# Nanobody design against DNA polymerase III subunit alpha

The target was DNA polymerase III subunit alpha, the catalytic subunit of the bacterial replicative polymerase; the sequence used may represent just one domain. The site was a face built mostly of strands and loops, mixing aromatic and charged side chains.

Target sequence: MASDLMLHEGKMVRIVADFIADKPVRTKRGDYMKFGTFLDVEGSFIDTVHFPPSLKQYPLNTAGIYLIEGKVVLDFGCPSIEVSWIGRMPLKPDPRSE

Starting nanobody: QVQLVESGGRLVQTGGSLRLSCAASGDVDYINRQGWFRQAPGKEREFVAAISSVSGATYYADSVAGRFTISRDNAKNTVALQMNSLKPEDTAIYYCAALSYRNDYRPDLYWGQGTQVTVSS

The two are predicted to dock like this:
């Protein structure tokens, strides 16, 4: 649950959530990253950060339900997920070795 | 490269209300969160409230929940803190803060100069 993310600072988590919105920004090097907003099953918002390597491998452009994996960070005491993997459900096999 | 300017701090009676404002300028497109902290004399700076610039989600310290409301005006890059049912223990310098992801994939933290709020008995 999004409300429990504060208890998991620094840990990798997996969460299922509905893609609501993004905010693309250009880094100083000219690459793109995104801030994402998702809605969990209980109706709470989840903020995500998609750095350029992650965004290139896992584009975030399509509405839908996603499985999100990443490290929980606290910014101003507010949780967000630095995304390491994300896939649109129903999932295809994960291209990272399992 | 973000400048933050607070306004609205003043003397107010217990039980009163006050609205603080924080205007952000500079590289504001890279701000992902803004918030308010406060510091009373002889105490450490403490978190008060925050708002996501992406989702609009809000977060509050337990001591102010239900009494304070943070809001954001996207058109003016202005964050406000509406403070109701004020108590003497709310007396502090209130600082606006912003997190920006402009540089090196790490957030940079920016602070305003502070605005004094005094709640009299």
């Amino acid at each position: 649950m999004a409300s429990d993310l504060m208890l998991h600072e620094g840990k990798m988590v997996r969460i299922v959530a509905d893609f609501i919105a993004d905010k693309p920004v250009r880094t100083k090097r000219g690459d793109y990253m995104k801030f994402g907003t998702f809605l969990d099953v209980e109706g709470s918002f989840i903020d995500t950060v998609h750095f350029p390597p992650s965004l290139k491998q896992y584009p975030l452009n399509t509405a839908g339900i996603y499985l999100i994996e990443g490290k929980v960070v606290l910014d101003f005491g507010c949780p967000s997920i630095e995304v390491s993997w994300i896939g649109r459900m129903p999932l295809k096999p994960d291209p990272r070795s399992e | 490269q973000v400048q933050l300017v607070e306004s609205g701090g003043r003397l107010v009676q217990t039980g009163g209300s006050l609205r603080l404002s924080c205007a952000a300028s500079g590289d504001v497109d890279y701000i992902n969160r803004q918030g308010w902290f406060r510091q009373a004399p002889g105490k450490e700076r403490e978190f008060v409230a925050a708002i996501s610039s992406v989702s609009g989600a809000t977060y509050y310290a337990d001591s102010v929940a239900g009494r304070f409301t943070i809001s954001r005006d996207n058109a003016k890059n202005t964050v406000a803190l509406q403070m109701n049912s004020l108590k003497p223990e709310d007396t502090a310098i209130y600082y606006c803060a912003a997190l920006s992801y402009r540089n090196d994939y790490r957030p940079d933290l920016y602070w305003g100069q502070g605005t004094q709020v005094t709640v009299s008995s």

All structures and outcomes here came from structure prediction, not from experiment. Residues are numbered sequentially along each chain, without an antibody numbering scheme. Each candidate was made from, and compared with, the best design so far, called the parent. Replacements were always in the binder.

## The three CDR loops

The starting nanobody could not be placed reliably on the target, so its residues had no assignable contacts. The first candidate put aspartate in place of Asn103 in CDR3. Predicted affinity was essentially unchanged, and the placement stayed uncertain.

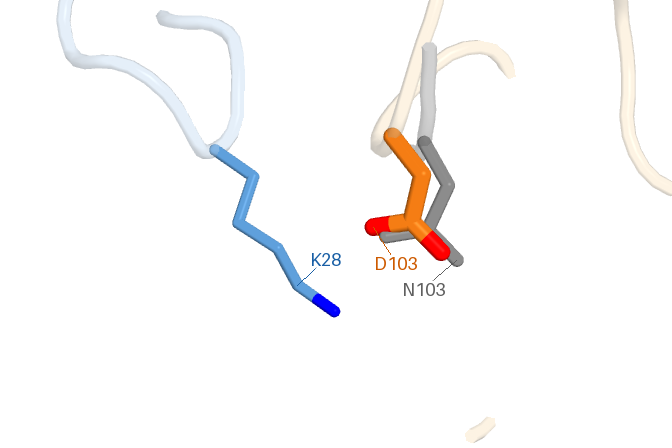
Aspartate in place of Asn103 near target Lys28, with the old side chain gray, the new one orange and target residues blue. Throughout, dashed lines are the polar contacts of just the one model drawn; a bond that most other predictions lack is treated as absent in the text.

The next had valine in place of Tyr30 (CDR1), asparagine for Ser52 and tryptophan for Tyr59 (CDR2), and valine for Tyr105 (CDR3). It was computed to be unfavorable, with no dependable structure to explain why.

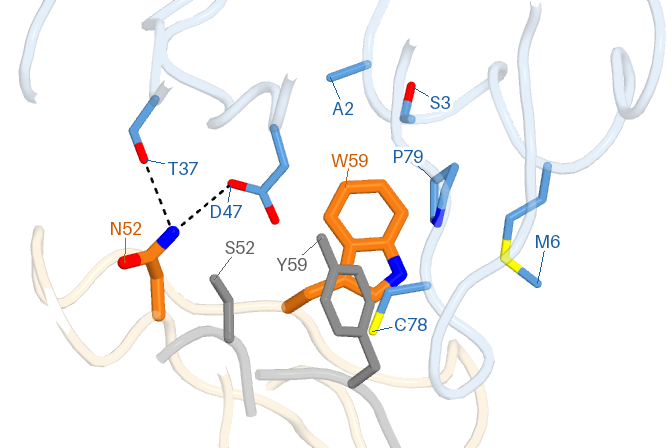
Tryptophan for Tyr59 and asparagine for Ser52, with target Thr37, Asp47, Cys78 and Pro79.

Valine in place of Ala50 and alanine for Tyr59 in CDR2 were combined with glutamate for Ala97 and tryptophan for Tyr105 in CDR3. This candidate was inferior by the score, and its binding mode remained unresolved.

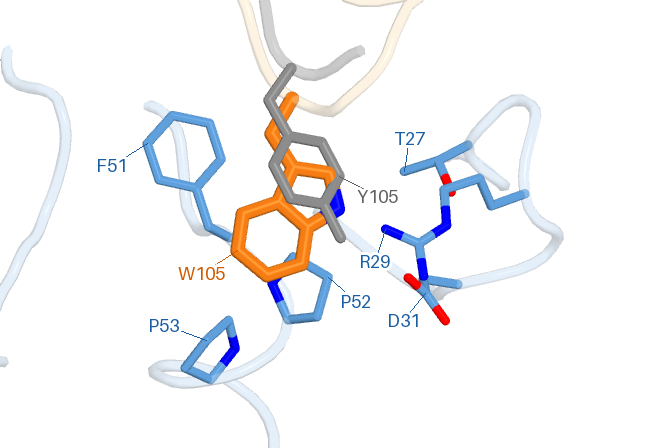
Tryptophan for Tyr105, with target Phe51, Pro52 and Pro53.

Another carried tyrosine in place of Arg33 and isoleucine for Gln34 in CDR1, plus arginine for Ser52 and glutamate for Val54 in CDR2. Predicted affinity decreased, again without interpretable contacts.

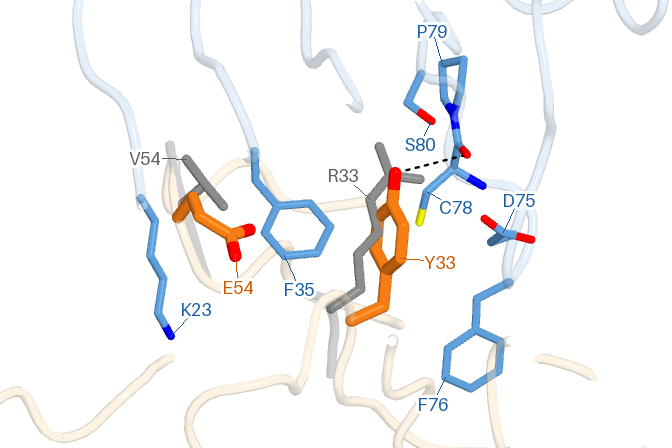
Tyrosine for Arg33 and glutamate for Val54, with target Lys23, Asp75 and Phe76.

Leucine in place of Asn32 in CDR1 was tried alone. It was predicted to stabilize the complex and became the parent. The nanobody now had a defined position, with Leu32 against target Phe35 and Asp47. A nonpolar side chain probably suited that aromatic surface better than an amide.

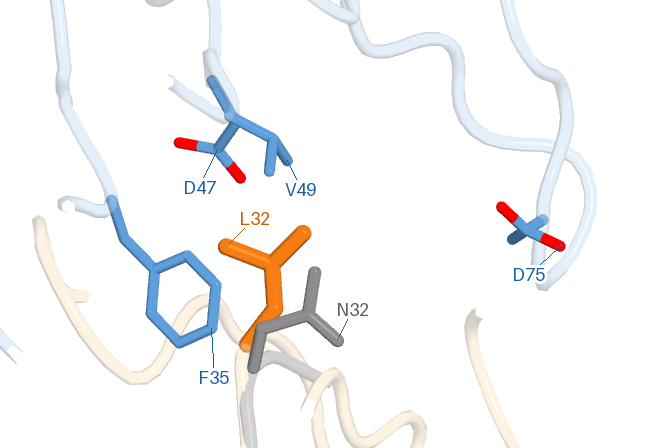
Leucine for Asn32, with target Phe35, Asp47 and Val49.

## CDR2 and CDR3 along the target's strands

In this parent, Ser52 hydrogen-bonded to target Asp47, while Tyr101 lay over target Met33, Phe35, Val49 and Phe51 and hydrogen-bonded to Glu82. Binder Tyr105 met target Phe51, Pro52 and Pro53, and binder Leu109 met target Phe76. A candidate put arginine in place of Ser52, asparagine for Tyr101, phenylalanine for Tyr105 and glycine for Leu109. Predicted affinity decreased sharply, and the defined placement vanished. Losing the broad ring contact at 101 was one plausible cause.

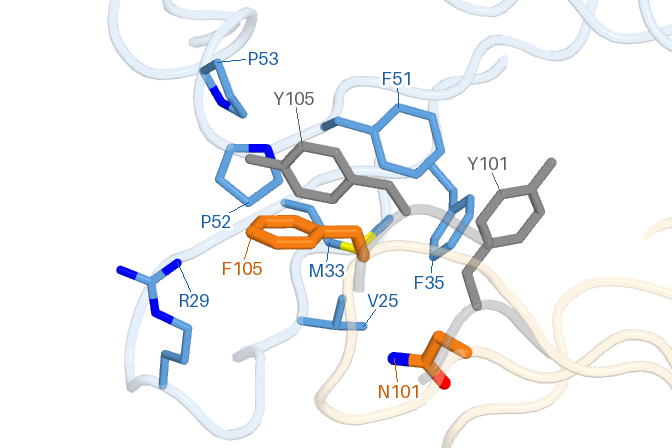
Asparagine for Tyr101 and phenylalanine for Tyr105, with target Met33, Phe35, Phe51 and Pro52.

Next came proline in place of Leu32, isoleucine for Val54, asparagine for Leu99 and arginine for Tyr105. Val54 had touched target Ala21, Asp22 and Phe35, and Leu99 target Asp75 and Phe76. The set was computed to be unfavorable. Although Asn99 gained a hydrogen bond to target Asp75, Pro32 lost target Asp47, Arg105 only grazed target Phe51, and binder Phe47 and Ala50 left target Phe76. The lost packing may have outweighed the gains.

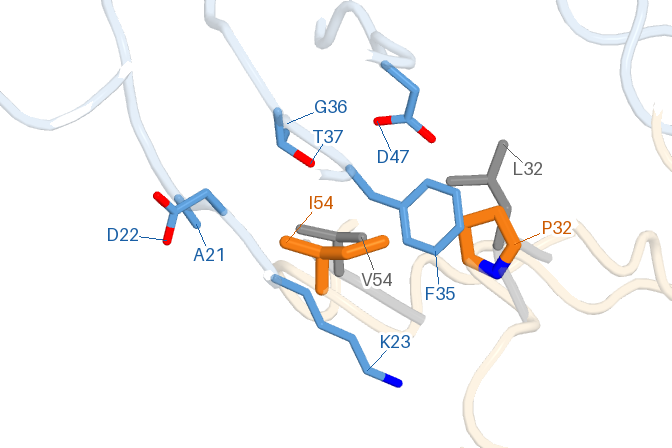
Isoleucine for Val54 and proline for Leu32, with target Lys23, Phe35 and Asp47.

The following candidate had aspartate in place of Val54, isoleucine for Ala57 (which touched target Phe45), isoleucine for Leu99 and threonine for Leu109. It was far superior by the score, and all four were carried forward. Asp54 formed a salt bridge with target Lys23, and Ile57 reached target Ile46 as well as Phe45. Ile99 kept its predecessor's partners, while Thr109 only brushed target Phe76. Charge pairing and fuller nonpolar contact probably helped, though neither was tested alone.

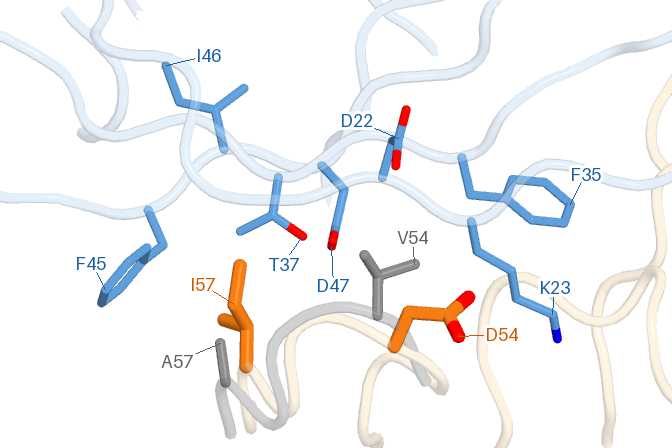
Aspartate for Val54 and isoleucine for Ala57, with target Lys23, Phe45 and Ile46.

## CDR1 and the rim of the site

Glycine in place of Ile31 removed a CDR1 side chain that only skimmed target Phe35. It was predicted to destabilize the complex greatly. Gly31 lightly touched target Lys23 and Phe35, and binder Tyr101 traded its hydrogen bond from target Glu82 to Asp75. The local contacts hardly explained so large a loss; glycine may have loosened the loop.

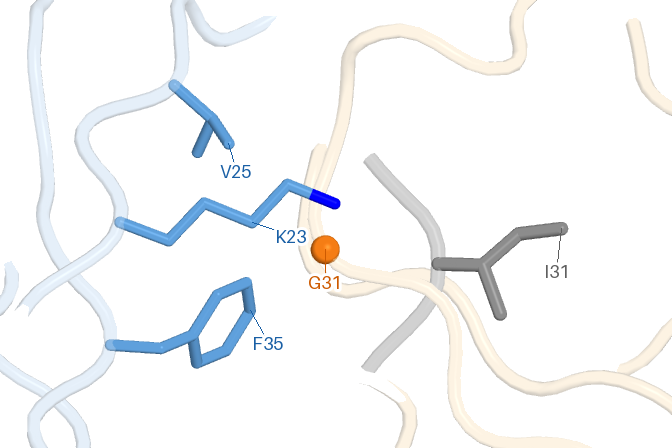
Glycine for Ile31, with target Lys23, Val25 and Phe35 and the old binder laid onto the new pose.

Histidine in place of Tyr59 changed a ring resting on target Cys78 and Pro79. The computed effect was neutral, and the parent stayed. His59 retained only target Cys78, suggesting that the proline contact mattered little.

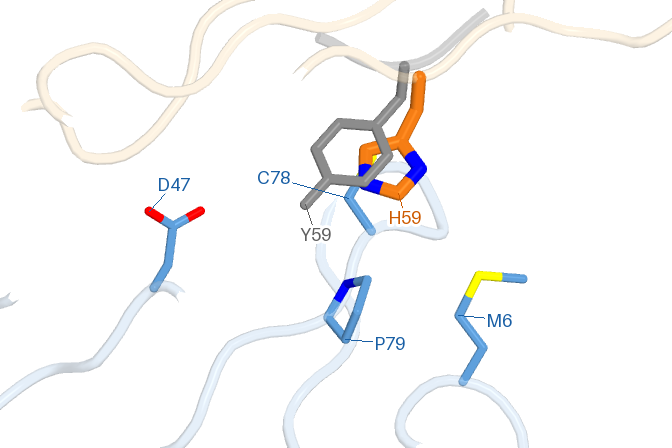
Histidine for Tyr59, with target Cys78 and Pro79.

That replacement reappeared with phenylalanine in place of Asp29, isoleucine for Leu32 and histidine for Ile99. Asp29 had a backbone hydrogen bond to target Lys23, Leu32 now touched target Phe35 and Val49, and Ile99 target Asp75 and Phe76. The combination was computed to be strongly unfavorable. Ile32 lost target Val49, and binder Arg33 lost hydrogen bonds to the target backbone at Asp75 and Cys78, though it gained a salt bridge to the former. Since His59 alone had been neutral, the other three replacements were likelier causes.

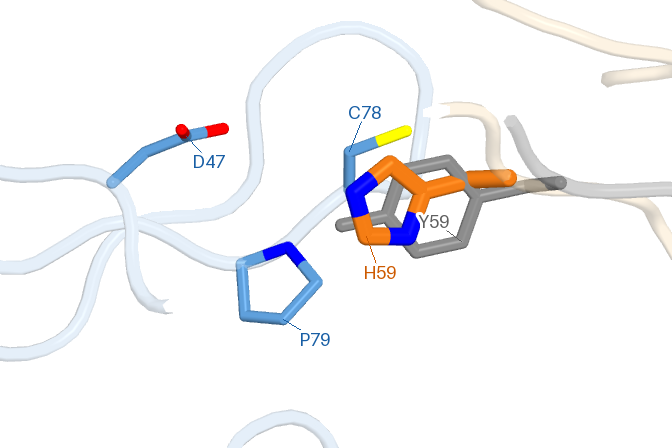
Histidine for Tyr59, with target Asp47, Cys78 and Pro79.

Another candidate put leucine in place of Asp29, tyrosine for Asp54, proline for Tyr101 and glutamine for Arg102, which sat near the like charge of target Lys28. It was far inferior by the score and could not be placed reliably. Removing both the salt bridge at 54 and the ring at 101 probably cost more than any relief of repulsion returned.

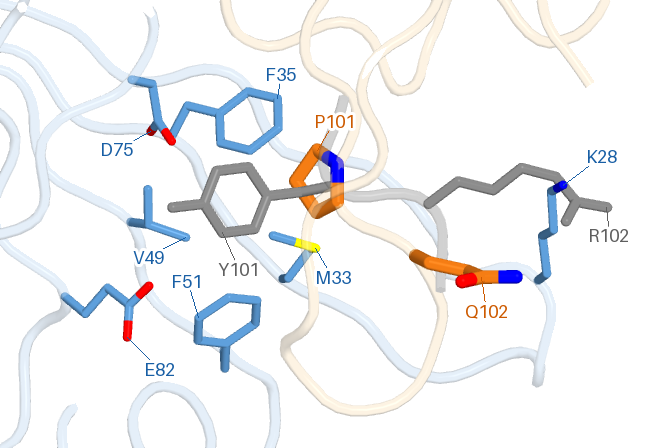
Proline for Tyr101 and glutamine for Arg102, with target Lys28, Phe35, Phe51 and Glu82.

Leucine in place of Asp29 was then combined with arginine for Tyr30, methionine for Gln34 and aspartate for Asn103. Tyr30 had touched target Val25 and Arg26, Gln34 had grazed target Phe76, and Asn103 had no lasting partner. Predicted affinity increased, making this the parent. Leu29 added packing against target Val25, Arg30 preserved a hydrogen bond to the target's Arg26 backbone, and Met34 stayed marginal. Asp103 formed a salt bridge with target Lys28. It had made no difference in the starting nanobody, so any benefit may have required a settled interface.

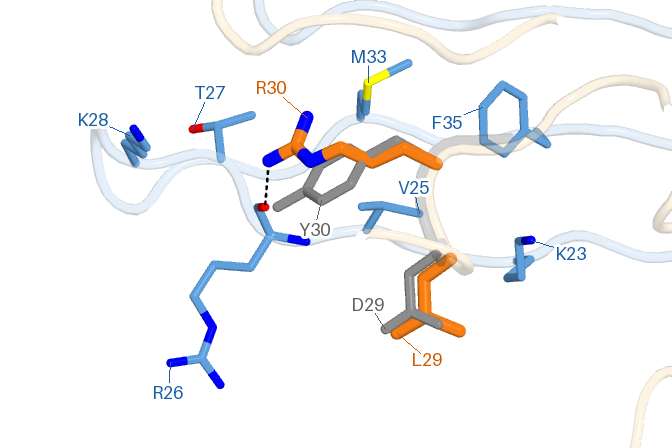
Arginine for Tyr30 and leucine for Asp29, with target Lys23, Val25 and Arg26.

## Around the target's Phe76 and Phe51

Binder Arg33 formed a salt bridge with target Asp47 and hydrogen-bonded to the target backbone at Asp75, Cys78 and Pro79. Tyrosine in place of Arg33 came with asparagine for Ile57, isoleucine for Ala98 (which skimmed target Phe76) and tyrosine for Asp103. Together they were predicted to destabilize the complex severely, leaving no trustworthy pose. Tyrosine could supply neither arginine's charge nor its several hydrogen-bond donors, a likely contributor alongside the losses at 57 and 103.

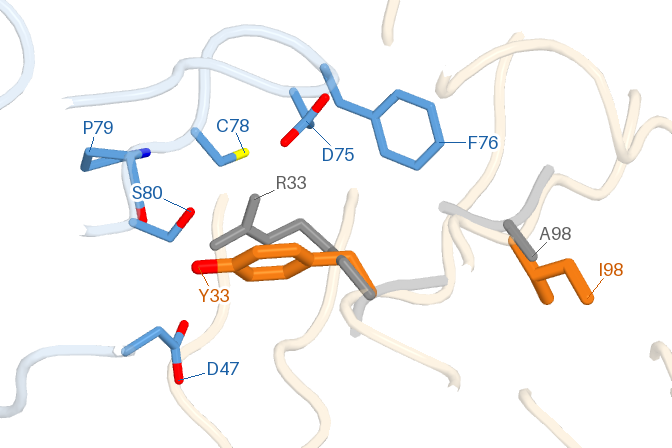
Tyrosine for Arg33 and isoleucine for Ala98, with target Asp47, Asp75 and Phe76 and the variant laid onto the earlier pose.

The next candidate had alanine in place of Val28, alanine for Ser55, phenylalanine for Tyr101 and leucine for Tyr105. Val28 had no regular contact, whereas Ser55 and Tyr101 hydrogen-bonded to target Asp47 and Glu82, respectively. Predicted affinity decreased steeply. Phe101 and Leu105 kept most of the packing, but both hydrogen bonds disappeared, as did one from binder Ser52 to target Asp47. The hydroxyl groups therefore seemed important.

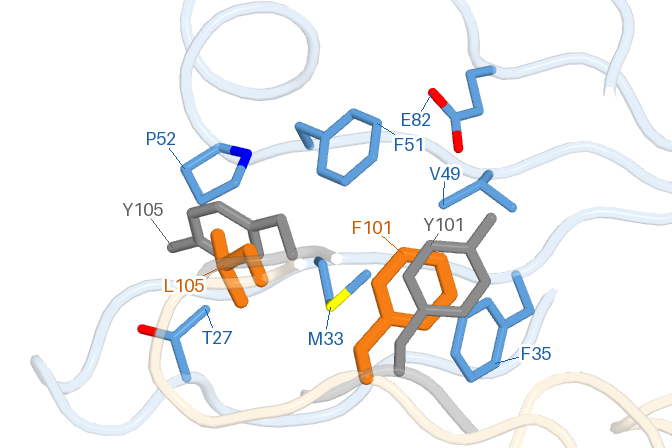
Phenylalanine for Tyr101 and leucine for Tyr105, with target Phe35, Phe51, Pro52 and Glu82.

Methionine in place of Leu29, glycine for Ile99, arginine for Tyr101 and glutamate for Tyr105 altered residues lying against target Val25, Phe76, Phe35 and Phe51, respectively. The result was computed to be highly unfavorable, and the pose became uncertain. Charged side chains probably fitted poorly on the largely nonpolar patch the tyrosines had covered.

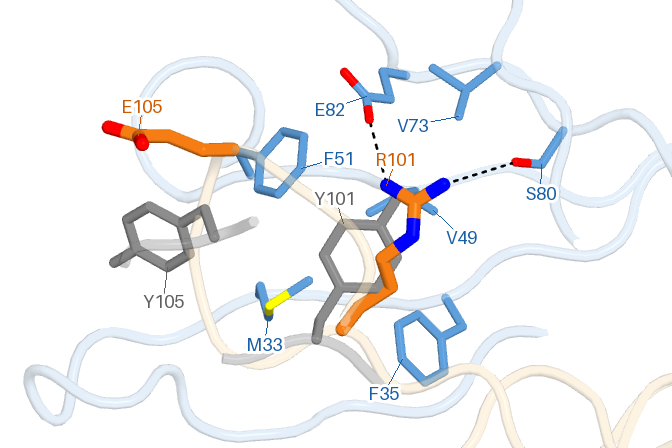
Arginine for Tyr101 and glutamate for Tyr105, with target Met33, Phe35, Phe51 and Glu82.

Valine in place of Ser53, alanine for Ser100 and serine for Asp108, all at positions without steady contacts, accompanied histidine for Tyr59, which touched target Cys78 and Pro79. This candidate was superior by the score and was kept. Val53 grazed target Lys23, His59 met target Gly77 and Cys78, and binder Ile31 gained a backbone hydrogen bond to target Lys23. These small shifts did not clearly explain the gain.

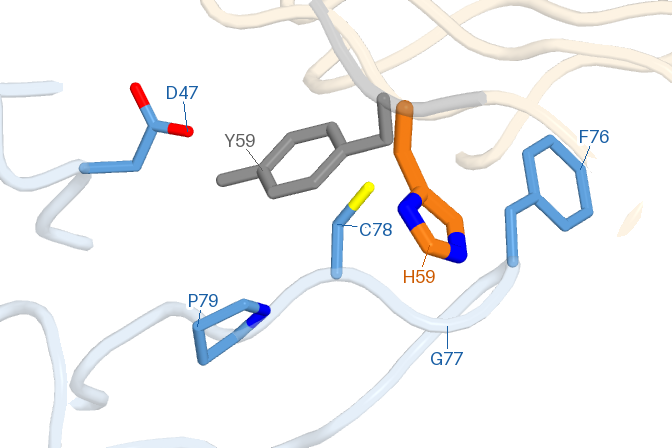
Histidine for Tyr59, with target Phe76, Gly77 and Cys78.

## The whole interface

That last candidate was the best overall, with a confidently modelled interface and predicted affinity far above the start.

Final nanobody: QVQLVESGGRLVQTGGSLRLSCAASGDVLRILRMGWFRQAPGKEREFVAAISVDSGITHYADSVAGRFTISRDNAKNTVALQMNSLKPEDTAIYYCAAIAYRDDYRPSTYWGQGTQVTVSS

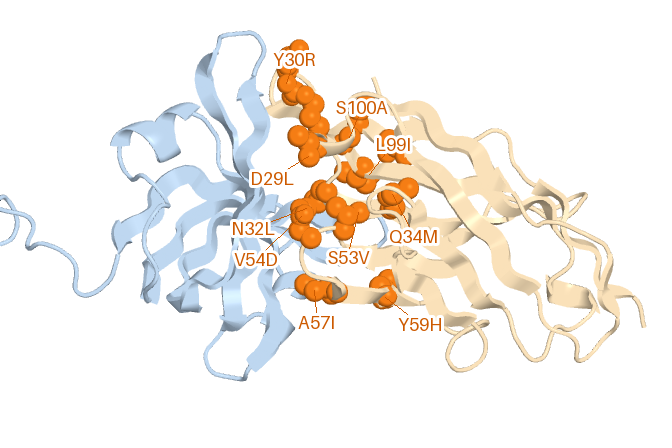
The final complex, with the target pale blue, the binder pale orange and side chains differing from the start as orange spheres.

The predictions favored nonpolar cover for the target's aromatic residues: binder Leu32 on target Phe35, Ile57 on target Phe45, Tyr101 across target Phe35 and Phe51, and Tyr105 beside target Phe51 and Pro52. Binder Phe37, Phe47, Ala50 and Ile99 surrounded target Phe76.

They also favored matched polar partners: binder Arg33 and the hydroxyls of Ser52 and Ser55 at target Asp47, the Tyr101 hydroxyl at target Glu82, and binder aspartates at 54 and 103 facing target Lys23 and Lys28. Binder position 59 accepted tyrosine or histidine.

The predictions argued against glycine at binder position 31 and against replacing Arg33, Tyr101 or Tyr105. Only the gain from Leu32 and the loss from Gly31 were isolated by single replacements; the other preferences were inferred from combinations and modelled contacts.